# Shaping a minibinder against a DUF2274 domain

The binder covers a largely hydrophobic surface on a DUF2274 domain-containing protein from Sphingomonadales. An exposed target strand offers backbone hydrogen bonds, and the helices beside it present aliphatic and aromatic side chains bordered by charges. The 74-residue binder pairs its own strand with the target's and lays two helices across the adjoining surface. All structures and binding effects here are computed, and none of these binders has been made or assayed.

Target sequence: MIRLPKLPDKTPIKLAITIMPDLDEKLRAYASFYKDFYGNEESVSSLVPAILEAFLEGDREFSRRRKKSGAK

Starting binder: FPVTIELPPIGIPEAKWPILRTVIVDILDYVLDLAFNGPAAAEEKRRRAERLGDEHGDLLREFIRSSAERRRAQ

Modelled complex:
């Protein structure tokens, strides 16, 4: 007897986004800067949530975190 | 030509994934354009990114929290 095909319990659990090459280049450049500045390498997929969190904290936090000593 | 990036597993219903993808991409586009090209270059994207953050902030916070929790459970 053929078992009923169940709901796909192997549903992809990874969210994938598709971005243009220009955005990808910026994202990878940011990851490289992160590694140089903090000394540890973070994947692009880990940096995406961090970037979104910084955005949600708003302009106040983003303005304070811009490199105020070297921003100019 | 488009590049595909896999994000960490998340505990968000698949019905929300299309809008979550759009919101993530559009906000990333703004934030990175701002960071690399400055506020004048990113100005046209600012209003859209802010609107998306206002409309979908709870979904975004869920994504961020889920990603952090999954890394800790790793």
């Amino acid at each position: 007897m053929i078992r009923l095909p169940k709901l796909p319990d192997k549903t992809p659990i990874k969210l994938a986004i598709t971005i243009m090459p220009d955005l990808d280049e910026k994202l990878r450049a940011y990851a490289s800067f992160y590694k140089d500045f903090y000394g540890n390498e973070e994947s692009v997929s880990s940096l995406v949530p961090a970037i979104l969190e910084a955005f949600l904290e708003g302009d106040r936090e983003f303005s304070r975190r811009r490199k105020k000593s070297g921003a100019k | 030509f488009p590049v595909t990036i896999e994000l960490p597993p998340i505990g968000i219903p698949e019905a929300k994934w299309p809008i979550l993808r759009t919101v993530i991409v559009d906000i990333l586009d703004y934030v990175l354009d701002l960071a690399f090209n400055g506020p004048a270059a990113a100005e046209e994207k600012r209003r859209r990114a802010e609107r998306l953050g206002d409309e979908h902030g709870d979904l975004l916070r869920e994504f961020i929290r889920s990603s952090a929790e999954r890394r800790r459970a790793q």

Each trial modifies the baseline, meaning the best design so far. Target residues are always labelled as such, and all others belong to the binder.

## The face of the first helix

The predicted outcome of V25→R with L28→M is no real difference in binding. V25 lies against target I17 and I19, whereas arginine keeps only target I17. Methionine likewise retains leucine's contact with target V48 but loses target I51. The thinner packing appears tolerable, and the starting design remains the baseline.

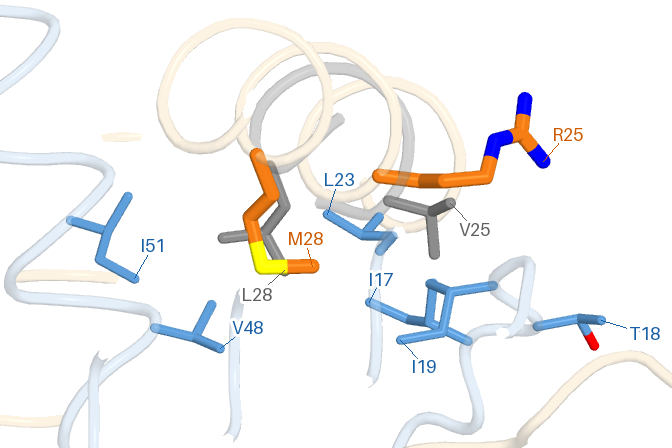
V25→R and L28→M, with old side chains in gray, new ones in orange, and target residues, including I17, I19, V48 and I51, in blue. Here and below, any dashes link polar atoms that lie close in one sampled model; some don't hold up in repeat predictions, and the text doesn't count them.

The L20→A variant's modelled affinity seems about the same as the baseline's. Leucine rests on target L15, which the short alanine scarcely reaches, so this contact probably contributes little. L20 stays.

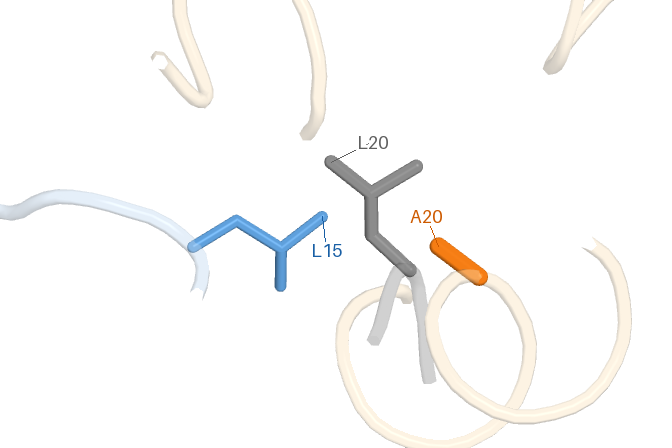
L20→A beside target L15.

The L34→V variant is expected to bind about as well as the baseline. Neither side chain makes lasting contact with the target, which may explain the indifference, and the change is dropped.

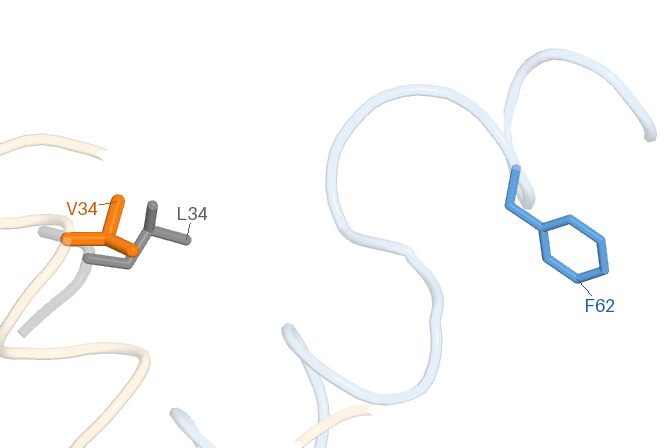
L34→V, shown with target F62.

L20→R with L32→I leaves an equally good binder in the prediction. Arginine gives up target L15, again suggesting that position 20 matters little. Isoleucine, an isomer of leucine, covers the same target residues: L23, K26, L27 and Y30. Neither change is kept.

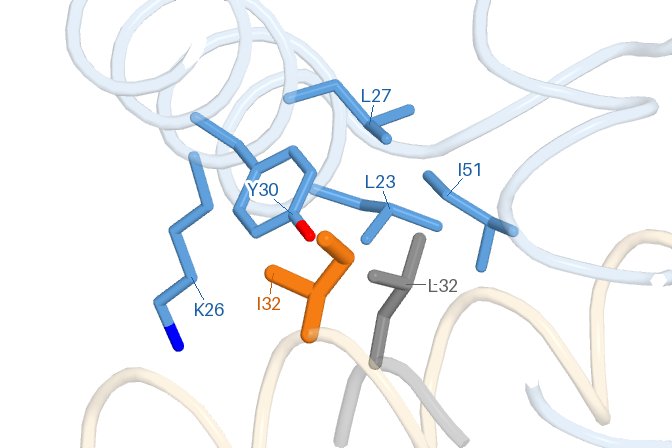
L32→I among target L23, K26, L27, Y30 and I51.

## The paired strand and the target's helical flank

Consider P9→I, at the end of the binder's strand. It is predicted to help binding. Proline only grazes target I13, while isoleucine forms a backbone hydrogen bond with it and packs against target I13 and L15. Proline has no amide hydrogen to donate, so replacing it plausibly extends the strand pairing, and a β-branched side chain suits a strand. I9 joins the baseline.

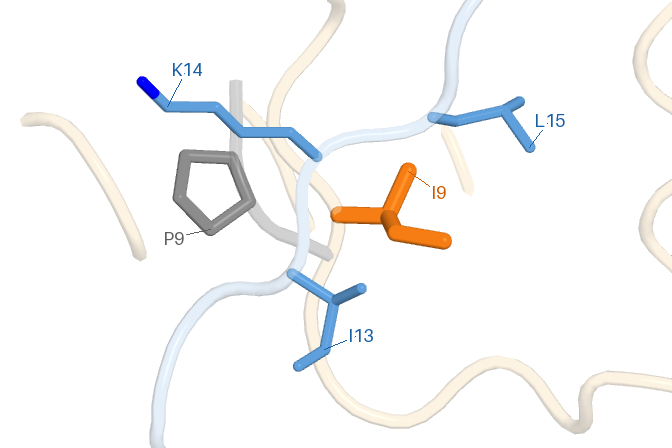
P9→I alongside target I13, K14 and L15.

The computed outcome of I5→F is essentially unaltered binding. Both residues bond to the backbone of target I17 and touch target I17, I19 and V44. The ring also reaches target L27 and V48, but V25 and L28 each lose some packing, which may offset that addition. I5 is retained.

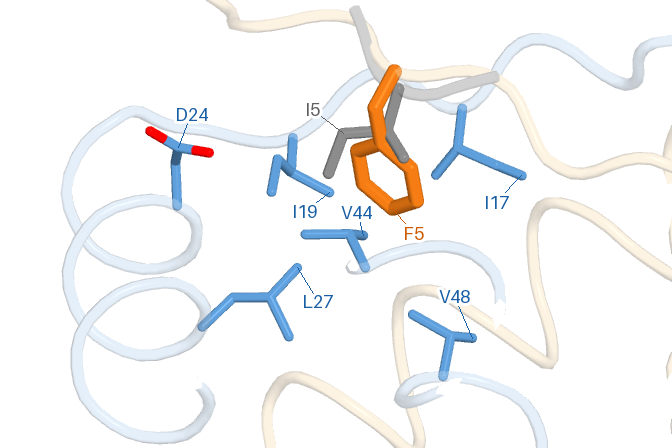
I5→F with target I17, I19, L27, V44 and V48.

With F1→G and L32→M together, predicted affinity appears higher than the baseline's. The terminal residue only brushes target P21, with or without its ring. On the first helix, methionine preserves leucine's contacts and adds target I51, perhaps because its flexible, unbranched chain reaches farther between the target's helices. The trial cannot divide the credit, and both changes are carried forward.

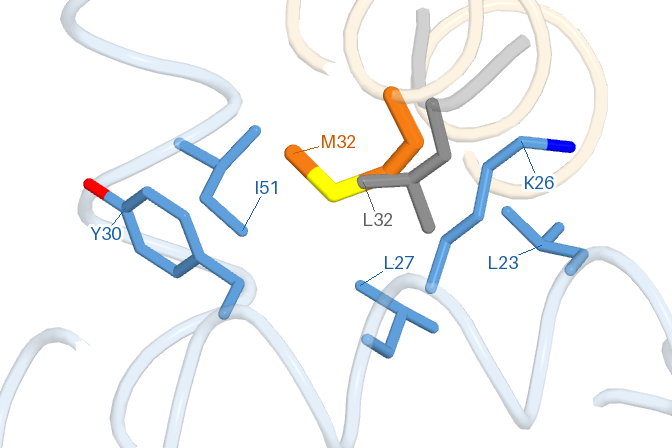
L32→M among target L23, K26, L27, Y30 and I51.

The G1→L variant should, by prediction, match this baseline. Leucine makes no more than glancing contact with target P21, just as glycine does. This apparent indifference at the terminus points toward M32 as the source of the preceding gain, although a benefit from removing phenylalanine remains possible. G1 stays.

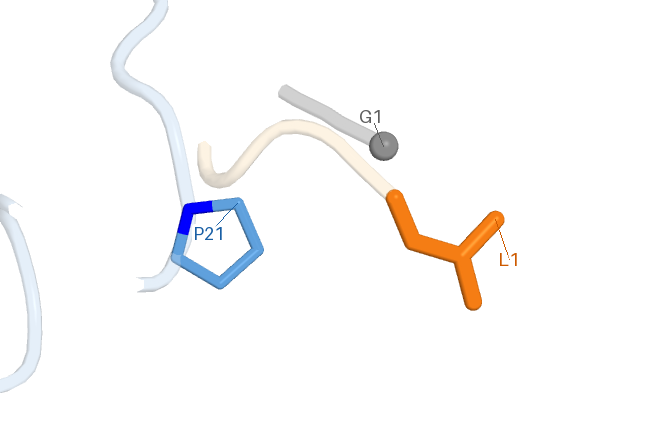
G1→L near target P21.

Together, E6→D, F36→Q and R70→H leave a binder that is predicted to be stronger. On the strand, the shorter aspartate still touches target K14 but loses the salt bridge to it. On the first helix, F36 lies across target K26, A29 and Y30; glutamine keeps only target K26 and hydrogen-bonds to its backbone, while nearby D33 gains a salt bridge to the same lysine. On the second helix, histidine settles against target P12, where arginine has no steady partner. No single change can be credited, and all three enter the baseline.

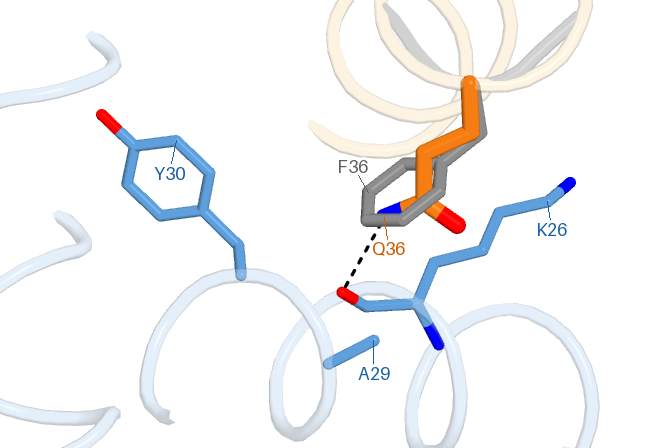
F36→Q beside target K26, A29 and Y30.

## The hydrophobic centre

Now take R21→E, on the first helix. It makes no real difference to modelled binding. Arginine lies along target L15 and I17 and bonds to the backbone of target A16. Glutamate keeps target I17 and bonds to the backbone of target T18 instead. The sign of the charge seems unimportant here, and R21 remains.

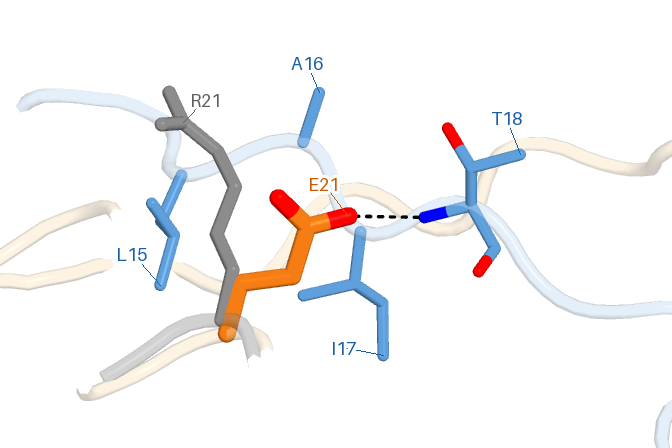
R21→E facing target L15, A16, I17 and T18.

The predicted result of Y30→W with S67→M is binding much like the baseline's. Either aromatic residue at position 30 rests on target F55, and either residue at position 67, on the second helix, meets target P49. The larger side chains find no new partners, and D33 loses its salt bridge. The pair is set aside.

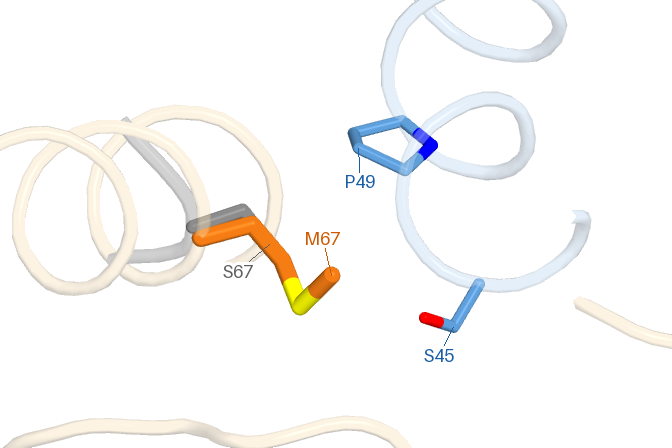
S67→M near target S45 and P49.

For L7→Y with L60→Y, computed affinity appears far lower than the baseline's. Y7 keeps leucine's backbone bond to target L15 and its packing with target I17, S45 and V48. It even adds contact with target P49 and a hydrogen bond to the backbone of target S45. Y60, on the second helix, touches target L56 as leucine does.

Meanwhile, R21 loses its packing against target I17, and V25 separates from target I17 and I19. A bulky ring may be wedging the first helix away from the target strand, and burying a hydroxyl can also be costly. Either tyrosine, or both, could be responsible, and the leucines stay.

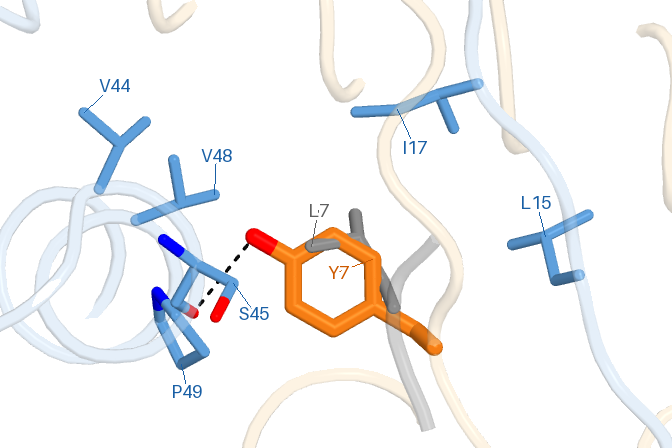
L7→Y among target L15, I17, S45, V48 and P49.

The V25→H variant is expected to bind about as tightly as the baseline. Valine spans target I17 and I19, while histidine holds only the latter. As with arginine earlier, partial coverage of this patch seems sufficient, but it offers no advantage and V25 is kept.

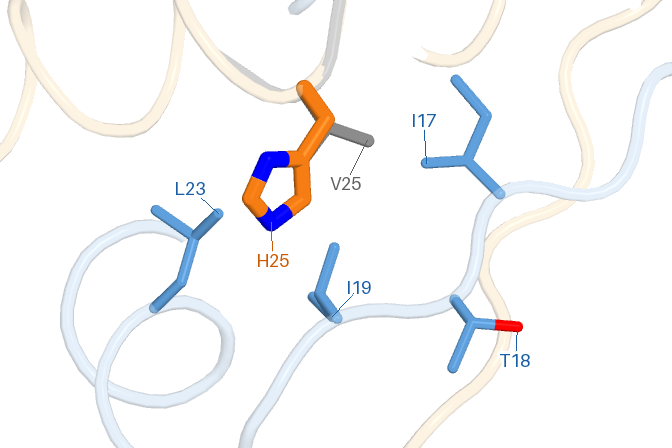
V25→H beside target I17, T18, I19 and L23.

## The edges of the interface

E50→W, on the second helix, leaves predicted binding about where it is. Glutamate sits near the like charge of target D59, whereas tryptophan packs against that aspartate and hydrogen-bonds to it. The exchange looks favorable, and the contacts do not explain why no gain follows. The baseline stands.

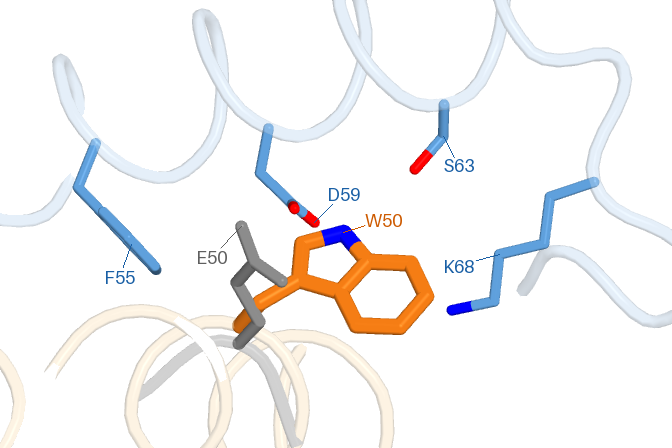
E50→W with target F55, D59, S63 and K68.

Turn to A49→I, one position earlier. It has little effect on computed binding. Isoleucine keeps alanine's contact with target F55 and adds target F62, and R46 forms a salt bridge with target D59. However, V31 and M32 both lose target I51, so gains at the edge may be cancelled nearer the centre. A49 stays.

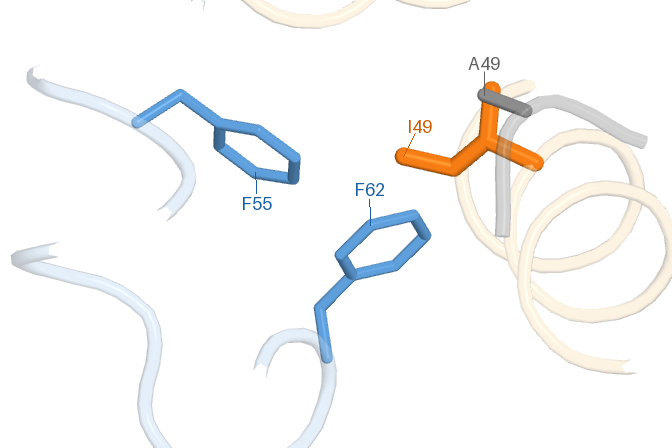
A49→I beside target F55 and F62.

The predicted outcome of D6→E, W17→R and Q36→F is no appreciable shift in binding, so the baseline is retained. E6 recovers its salt bridge to target K14, and arginine on the first helix covers target I13 and L15 as tryptophan does. F36 spreads over target K26, A29, Y30 and F33, while glutamine's hydrogen bond and the D33 salt bridge disappear. Two of the three changes adopted together are thus reversed without evident cost. That hints that H70 matters, although W17→R prevents a clean comparison.

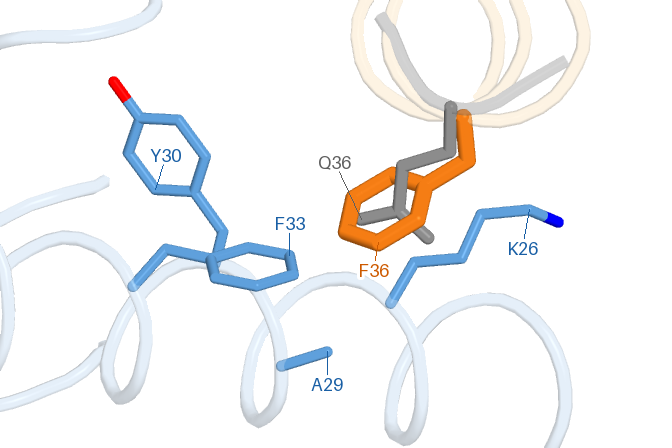
Q36→F with target K26, A29, Y30 and F33.

## What the target wants from a binder

The best design carries F1→G, E6→D, P9→I, L32→M, F36→Q and R70→H. It is predicted to bind far better than the start, and its interface is modelled with confidence.

Final binder: GPVTIDLPIIGIPEAKWPILRTVIVDILDYVMDLAQNGPAAAEEKRRRAERLGDEHGDLLREFIRSSAEHRRAQ

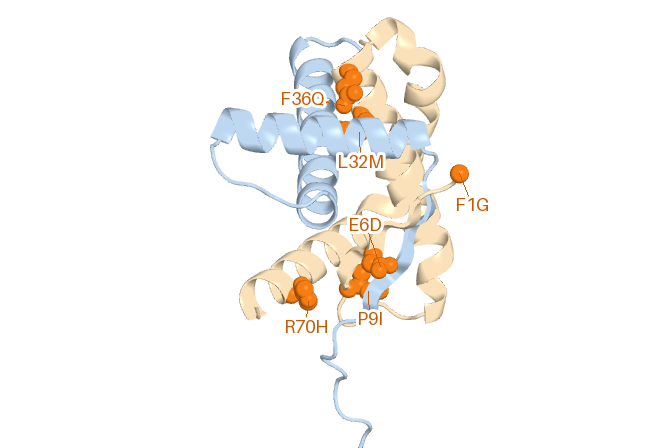
The final complex, with the target in pale blue, the binder in pale orange, and side chains that differ from the start as orange spheres.

The predictions favor a strand in which V3, I5, L7 and I9 pair with the backbone of target I19, I17, L15 and I13, respectively. The clearest single lesson is at position 9, where a hydrophobic residue with a free backbone NH is preferred to proline.

Beside the strand, the modelled interface rests on nonpolar side chains. I24, I27, L28 and V31 cover the patch around target I51, L52 and F55, while L60, F63 and I64 cover target P49, L52 and L56. Flexible methionine at position 32 and histidine at position 70 are also favored, although the evidence for each comes from combined changes. Position 36 appears to accept either a polar or an aromatic side chain.

Positions 1, 20, 21, 25 and 34 tolerate the substitutions tried, and extra contacts from larger residues at 5, 49 and 50 bring no predicted gain. The predictions argue against interrupting the strand pairing with proline at position 9 and, most strongly, against replacing the leucines at 7 and 60 together with tyrosines.